A tryptophan on a helix marks the binding site on Lmo0381, a protein from Bacillota, amid loops and strands bearing aromatic, polar and charged residues. A nanobody was varied against this site, each mutant being compared with the best so far, the working design. All structures and statements about binding came from computed predictions, not measurements.

Target: MINELQKKIDEINYWDLLVLDIQSKYFGDEVYIYIEKDEEICWKLSFTSCYKVSYETDAKWRGDFKVRNTGPKSGYYAQDISLNRYAENEDFIECSFDASIMTMNIICKEIIVEEVSVIENSFFWKNY

Starting nanobody: EVQLVESGGGLVQAGGSLRLSCVASGIDISRRLMAWYRQPPGNERDWVATIVSRYTDYADSVKGRFTVSRDNAKNTLYLQMNSLEPEDTATYYCWDYKADIWGQGTLVTVSS

A model of the two together, with the target as the first chain:
């Protein structure tokens, strides 16, 4: 049930937390969003069997900068995660994710929320 | 009605310090994504610093010299500016992400 999944996401209290990385795998069939909990643990949101993935980046309010050089402090902060049933096919979940500079819309069959170790995951900024 | 009002600007010599204030009304600024921007004369607005939850971030040009903070009891955002340089001359604005509201700005002039 989407309401129960939305409640589970809301219970992580993600608002205003740092987005550590967003990863698209297998040509967008899977999308992973990592949100900081503390220095050792983060929340991993896994979107699988993705039907549509779109995003927009709008950095006009921050000017010119290079995210690859920021280290762990990406500058992207979780502002909203909203789930709805996909109107064109009720077997899919539509997720709207506002990460401040970047907004995403993900249509998928399954969303999994879990705690994972920051140290044990590869984020773009760990390649420094 | 949501309003942001900056103050504390003025004329200061290079190497000096100023503290800017941004008083908010109509919203509670606790934990919110807020930022300072500056507009040098004849130029576009440039990002200076962001504060959200426990996080702060700064433009490379001001790291180590400027500090953003807030006082939740006074509903006020601050920008402490130290070791000021002539290139810091600008009108400084505070901004709230969710409301998409800007203050009127406060002018900072740094003389050499």
């Amino acid at each position: 049930m989407i309401n129960e999944l939305q409640k589970k996401i809301d219970e992580i209290n993600y608002w205003d937390l740092l987005v550590l990385d967003i990863q698209s795998k297998y040509f967008g069939d899977e999308v992973y969003i990592y949100i900081e909990k503390d220095e050792e643990i983060c929340w991993k949101l896994s979107f699988t069997s993705c039907y549509k993935v779109s995003y927009e980046t709008d950095a006009k309010w921050r000017g010119d900068f290079k995210v690859r050089n920021t280290g762990p402090k990406s500058g992207y902060y979780a502002q909203d995660i909203s789930l709805n049933r996909y109107a064109e096919n009720e077997d899919f979940i539509e997720c709207s994710f506002d990460a401040s500079i970047m907004t995403m819309n993900i249509i998928c069959k399954e969303i999994i929320v879990e705690e994972v170790s920051v140290i044990e995951n590869s984020f773009f900024w760990k390649n420094y | 009605e949501v309003q942001l009002v900056e103050s504390g600007g003025g004329l200061v010599q290079a190497g000096g310090s100023l503290r800017l204030s941004c008083v908010a009304s109509g919203i509670d600024i606790s934990r919110r994504l807020m930022a300072w921007y500056r507009q040098p004369p004849g130029n576009e607005r440039d990002w200076v610093a962001t504060i959200v939850s426990r996080y702060t971030d700064y433009a490379d040009s001001v790291k180590g010299r400027f500090t953003v903070s807030r006082d939740n009891a006074k509903n006020t955002l601050y920008l402490q500016m130290n070791s000021l340089e002539p290139e810091d001359t600008a009108t400084y604005y505070c901004w709230d992400y969710k409301a998409d509201i800007w203050g009127q700005g406060t002018l900072v002039t740094v003389s050499s």

Numbering ran sequentially along each chain, not by an antibody scheme. Initially, the nanobody's CDR2 lay against target Asp16, Glu36 and Tyr77, its framework against target Trp61 and Arg62, and its CDR3 against target Trp61, Gln79, Asp98 and Ser100.

## Mutant 1

Three binder replacements were combined: threonine 56 to aspartate, aspartate 57 to tryptophan and tyrosine 97 to glutamine. Thr56 had made a backbone hydrogen bond to target Lys73, Asp57 had only grazed the target, and Tyr97 had hydrogen-bonded to target Asp98 and Ser100. Predicted affinity fell sharply. No reliable pose emerged, and no single replacement could be blamed.

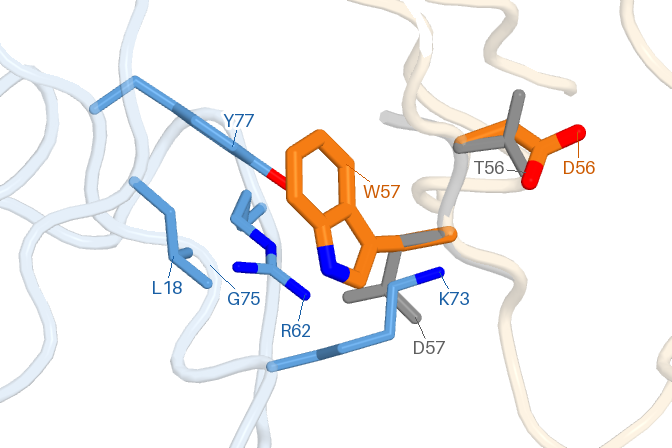
Threonine 56 to aspartate and aspartate 57 to tryptophan, overlaid on the earlier pose, with old side chains gray, new ones orange and target residues, including Lys73 and Tyr77, blue. Dashes in these pictures mark polar contacts in a single prediction; the text goes by what most predictions agree on, which may be fewer bonds.

## Mutant 2

In CDR2, tyrosine 55 was changed to tryptophan. The tyrosine had rested against target Leu17, Leu18 and Tyr77, hydrogen-bonding to Glu36 and the Leu18 backbone. The modelled interface deteriorated severely, leaving no dependable pose. The larger ring, lacking the hydroxyl, probably fitted poorly.

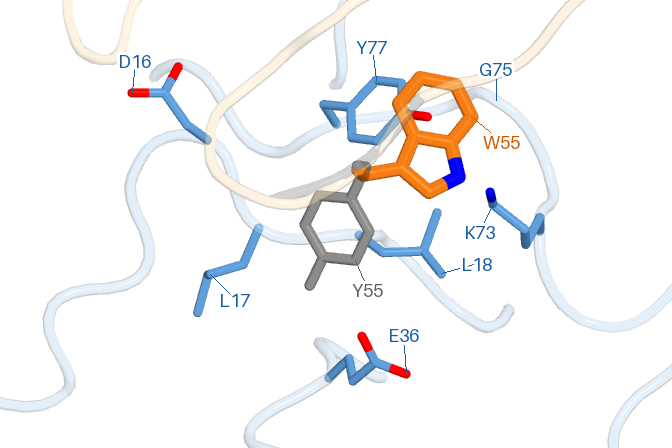
Tyrosine 55 to tryptophan, overlaid near target Leu18, Glu36 and Tyr77.

## Mutant 3

CDR3 lysine 98, which had only brushed target Gln79, was changed to arginine. Predicted affinity rose, and this became the working design. Arg98 lay against target Trp15 and Gln79, formed a salt bridge with Asp16 and hydrogen-bonded to Gln79. Its flat guanidinium group probably joined these partners better than lysine's amine could. Elsewhere, binder Leu33 gained a backbone hydrogen bond to target Asp16, while binder Tyr37 lost contact with target Trp61.

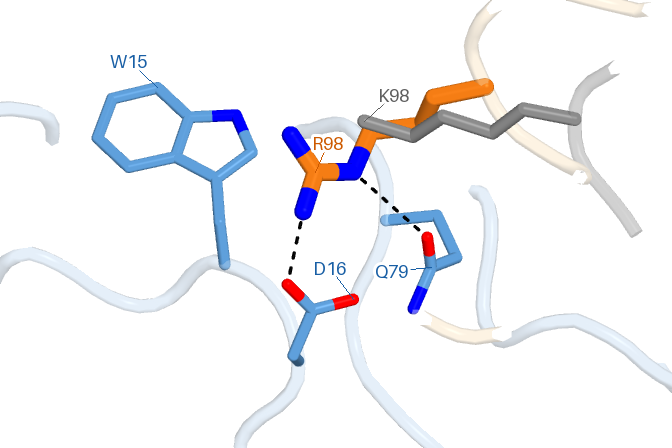
Lysine 98 to arginine, with target Trp15, Asp16 and Gln79.

## Mutant 4

CDR2 serine 53, in marginal contact with target Asp16, was changed to asparagine. Predicted binding was improved, and the replacement was kept. Asn53 hydrogen-bonded to the Asp16 backbone, which its longer side chain presumably reached more easily.

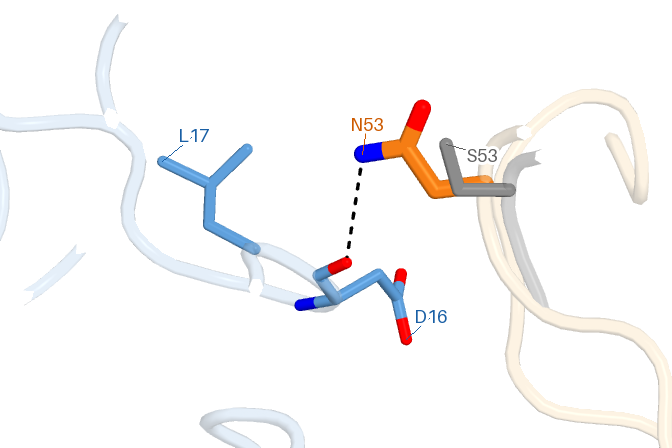
Serine 53 to asparagine, with target Asp16 and Leu17.

## Mutant 5

Binder arginine 31 was changed to methionine, tyrosine 97 to threonine and arginine 98 to methionine. Arg31 had hydrogen-bonded to the target's Trp15 backbone, while the other two had engaged target residues including Asp98 and Asp16, respectively. The combination was predicted to be highly damaging. The binder could not be placed with confidence, plausibly because several polar contacts were removed together.

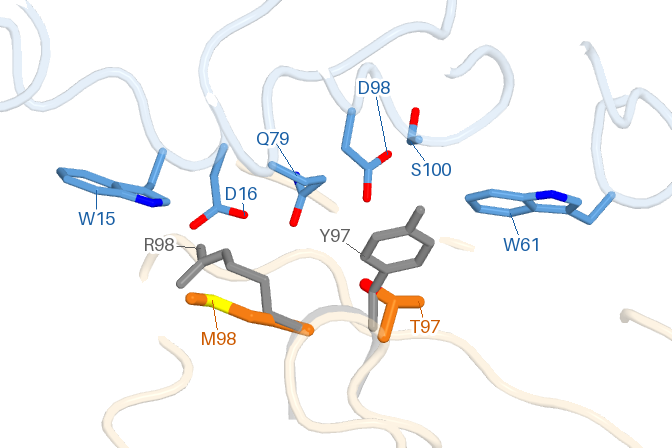
Tyrosine 97 to threonine and arginine 98 to methionine, overlaid near target Asp16, Gln79 and Asp98.

## Mutant 6

Binder tyrosine 55, then touching target Leu18, Lys73 and Tyr77 and hydrogen-bonding to Glu36, was changed to aspartate. Predicted binding was essentially unchanged, and the working design kept tyrosine. Asp55 formed a salt bridge with target Lys73 and a hydrogen bond with Tyr77, but binder Arg54 lost its salt bridge to target Glu36. Gains and losses apparently balanced.

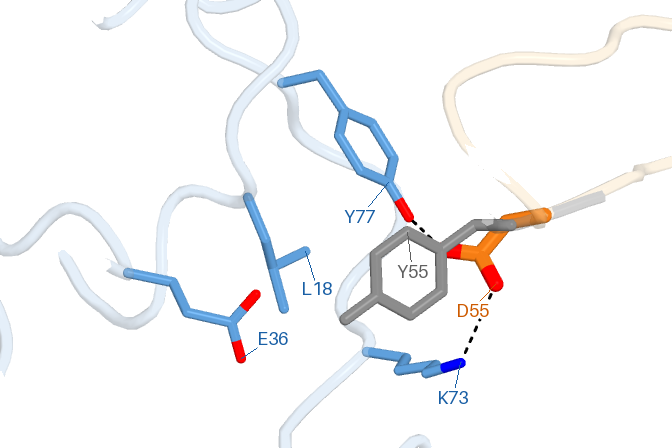
Tyrosine 55 to aspartate, with target Leu18, Glu36, Lys73 and Tyr77.

## Mutant 7

Binder arginine 98, the partner of target Trp15, Asp16 and Gln79, was changed to tyrosine. Predicted affinity fell steeply, and no convincing pose remained. A likely reason was that a neutral ring could not replace the salt bridge.

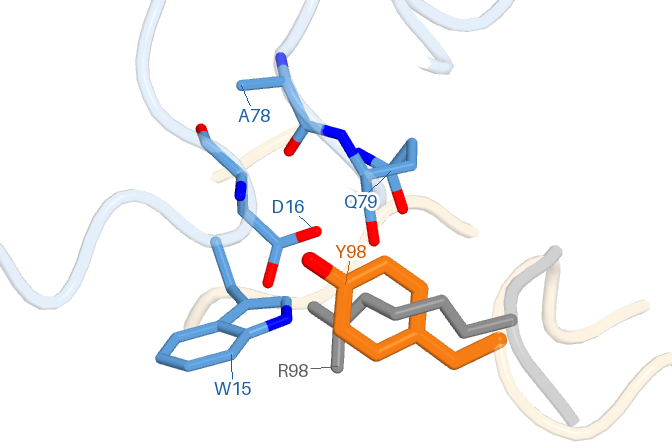
Arginine 98 to tyrosine, overlaid near target Trp15, Asp16 and Gln79.

## Mutant 8

Binder valine 52 was changed to isoleucine, threonine 56 to tyrosine and arginine 98 to phenylalanine. Val52 had touched target Asp16 and Tyr77, Thr56 no longer had a steady partner, and Arg98 had paired with target Asp16. Predicted binding was greatly reduced, with no settled pose. Losing the arginine may have sufficed, although its effect was not isolated.

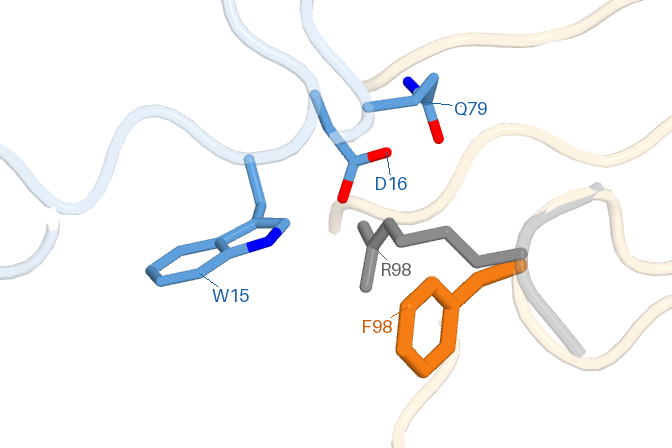
Arginine 98 to phenylalanine, overlaid near target Trp15, Asp16 and Gln79.

## Mutant 9

CDR1 arginine 32, which had scarcely reached target Asp16, was changed to asparagine. This was predicted to impair binding severely, and the pose became uncertain. The slight original contact did not explain the result.

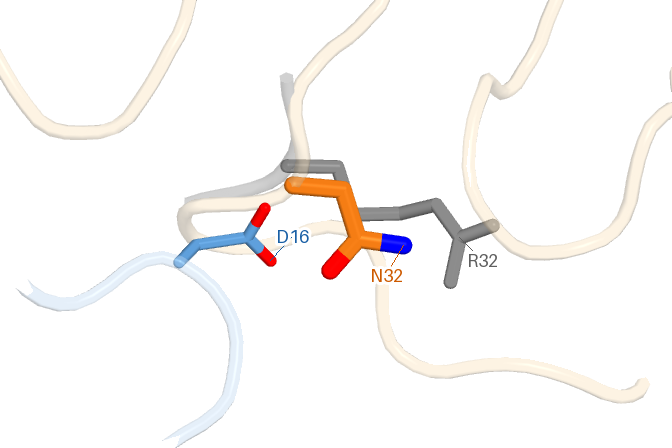
Arginine 32 to asparagine, with target Asp16.

## Mutant 10

Binder aspartate 28 was changed to threonine, threonine 50 to aspartate and tyrosine 55 to aspartate. Asp28 had lacked a steady contact, Thr50 had grazed target Trp61, and Tyr55 had engaged target Leu18, Glu36, Lys73 and Tyr77. The modelled interface improved, and all three replacements were carried forward.

Asp50 lay against target Trp61 and formed a salt bridge with Arg62. Binder Asp55 hydrogen-bonded to target Tyr77 and the Gly75 backbone, while binder Thr28 found no stable partner. Since Asp55 alone had made little difference, the new charge pair was a plausible but unproven source of the gain.

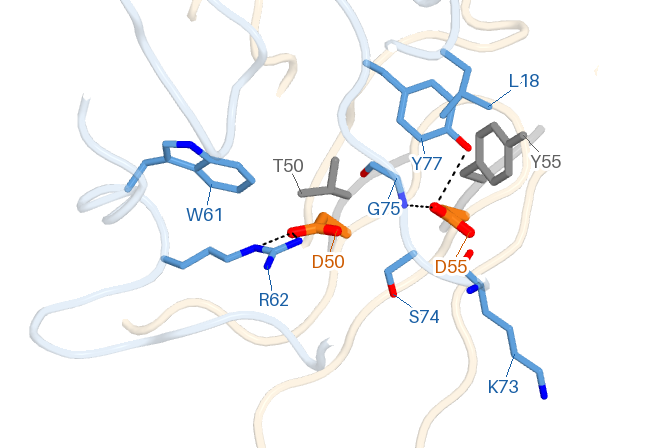
Threonine 50 to aspartate and tyrosine 55 to aspartate, with target Trp61, Arg62, Gly75 and Tyr77.

## Mutant 11

Binder arginine 98, still contacting target Trp15, Asp16 and Gln79, was changed to asparagine. A large fall in predicted affinity followed, without a reliable pose. The short, neutral amide probably lacked both reach and charge.

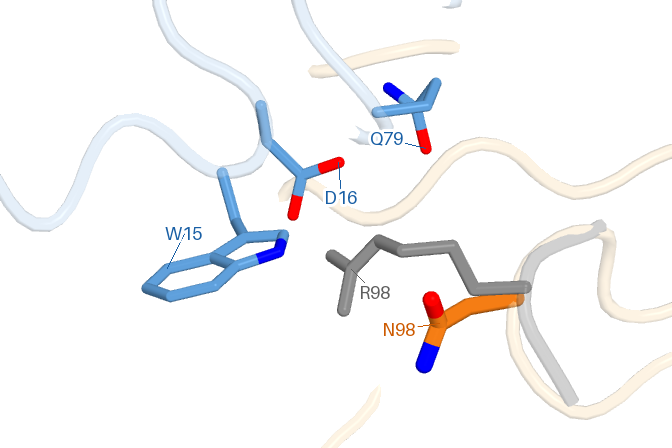
Arginine 98 to asparagine, overlaid near target Trp15, Asp16 and Gln79.

## Mutant 12

Binder aspartate 55, hydrogen-bonded to target Gly75 and Tyr77, was changed to glutamine. The modelled interface deteriorated markedly, and no clear pose was found. Either the added length or the lost charge could have disrupted those bonds.

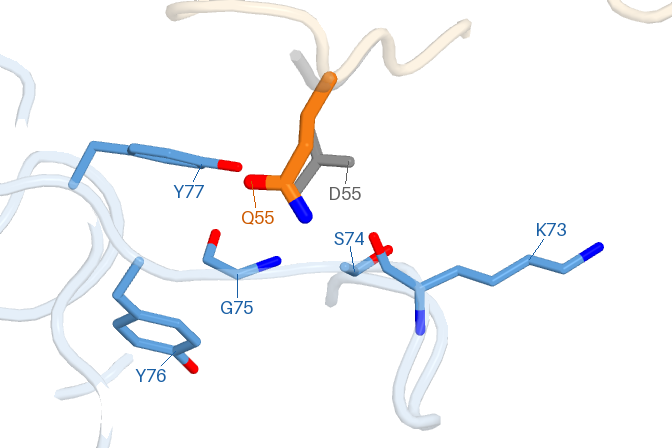
Aspartate 55 to glutamine, overlaid near target Gly75 and Tyr77.

## Mutant 13

Binder tyrosine 97 was changed to arginine. Its ring had sat against target Trp61, Gln79, Asp98 and Ser100, with a hydrogen bond to Asp98. Predicted binding was strongly reduced. Arg97 still touched target Trp61 and formed a salt bridge with Asp98, but no longer met Gln79 or Ser100, and binder Arg98 lost its hydrogen bond to target Gln79. The charge pair apparently could not compensate for the ring's broad packing.

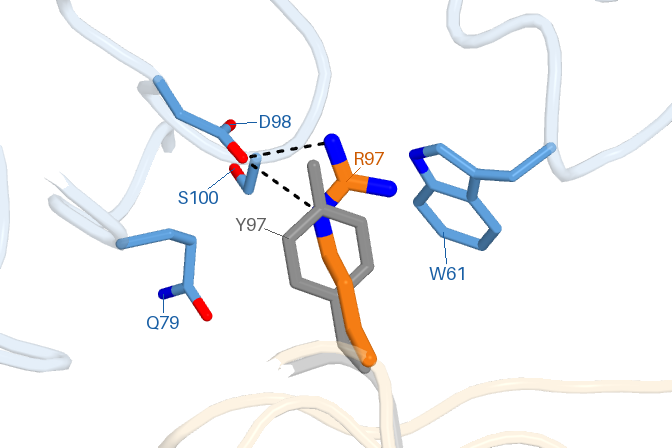
Tyrosine 97 to arginine, with target Trp61, Gln79, Asp98 and Ser100.

## Mutant 14

Binder arginine 32 was changed to phenylalanine, aspartate 50 to glycine and arginine 98 to lysine. Arg32 had brushed target Asp16, while Asp50 and Arg98 had formed salt bridges with target Arg62 and Asp16, respectively. Together, the replacements were predicted to be very damaging. No trustworthy pose remained, and any of the three could have contributed.

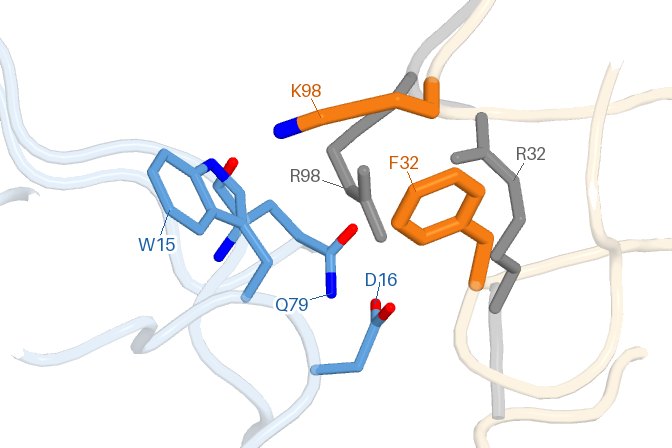
Arginine 32 to phenylalanine and arginine 98 to lysine, overlaid near target Trp15, Asp16 and Gln79.

## Mutant 15

CDR1 leucine 33, nestled against target Trp61 and Gln79, was changed to aspartate. Predicted affinity fell substantially, leaving the binder's placement unresolved. The replacement probably removed hydrophobic packing and put a charge where water had little access.

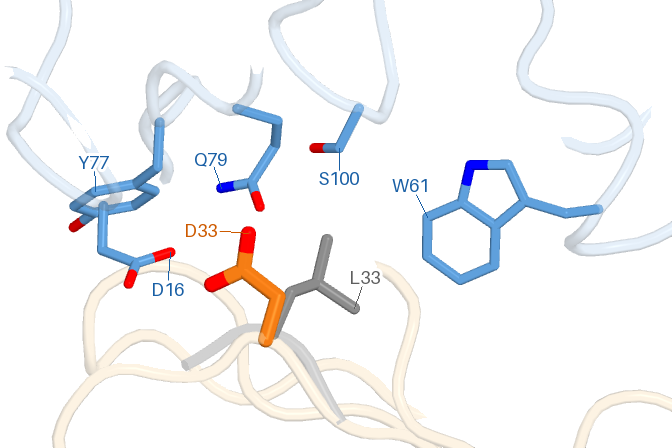
Leucine 33 to aspartate, overlaid near target Asp16, Trp61 and Gln79.

## Mutant 16

Binder aspartate 55, the hydrogen-bonding partner of target Gly75 and Tyr77, was changed to glutamate. The replacement was predicted to impair binding greatly and gave no dependable pose. With the charge preserved, extra length was the likely problem, as it may have been for glutamine.

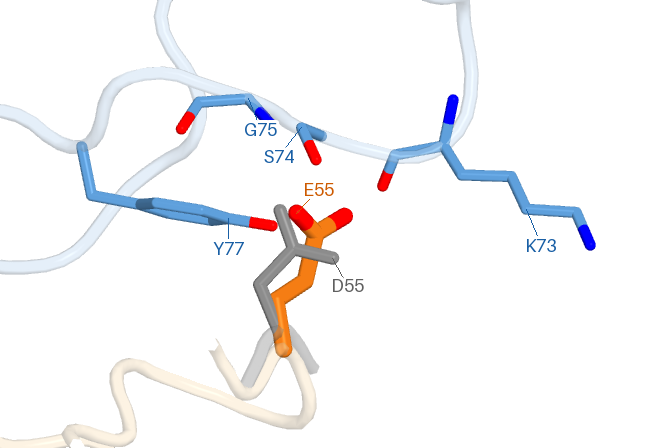
Aspartate 55 to glutamate, overlaid near target Gly75 and Tyr77.

## Mutant 17

Binder valine 52, resting against target Tyr77, was changed to lysine. The modelled interface deteriorated drastically, with no well-defined pose. A long, charged side chain probably did not suit this compact nonpolar contact.

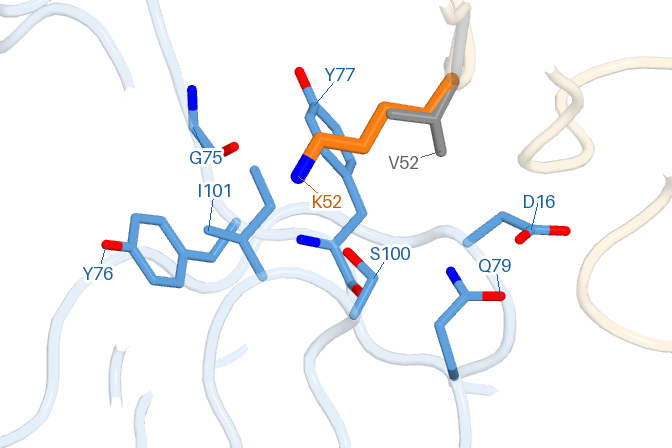
Valine 52 to lysine, overlaid near target Asp16, Tyr77 and Gln79.

## The final design and the target's preferences

Mutant 10 was the best design overall, carrying aspartate 28 to threonine, threonine 50 to aspartate, serine 53 to asparagine, tyrosine 55 to aspartate and lysine 98 to arginine. Its predicted binding was greatly improved over the start, although confidence in the modelled interface was moderate.

Final nanobody: EVQLVESGGGLVQAGGSLRLSCVASGITISRRLMAWYRQPPGNERDWVADIVNRDTDYADSVKGRFTVSRDNAKNTLYLQMNSLEPEDTATYYCWDYRADIWGQGTLVTVSS

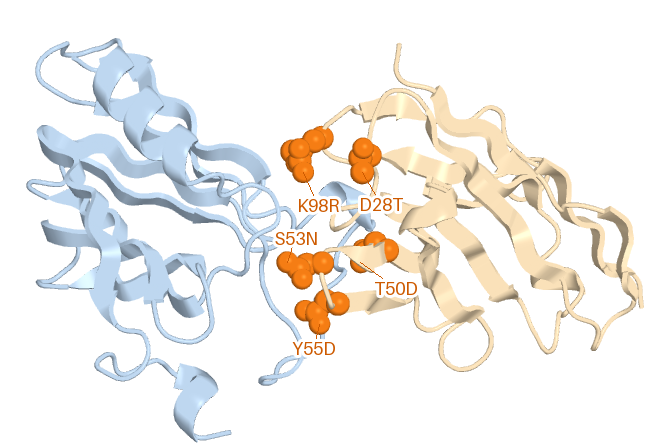
The final complex, with the target pale blue, the binder pale orange and side chains differing from the start as orange spheres.

In CDR3, the predictions favored arginine at 98, spanning target Trp15, Asp16 and Gln79, and tyrosine at 97, combining broad packing with a hydrogen bond to target Asp98. They also favored nonpolar binder residues at 33 and 52, against target Trp61 and Tyr77, and asparagine at 53, reaching the target's Asp16 backbone. Aspartate at binder position 50, facing target Arg62, was supported only in combination. Binder position 55 accepted tyrosine or aspartate, through different contacts.

The predictions argued against giving the binder tryptophan, glutamine or glutamate at 55, tyrosine or asparagine at 98, arginine at 97, aspartate at 33 or lysine at 52. They also favored keeping binder Arg32, despite its minimal contact with the target.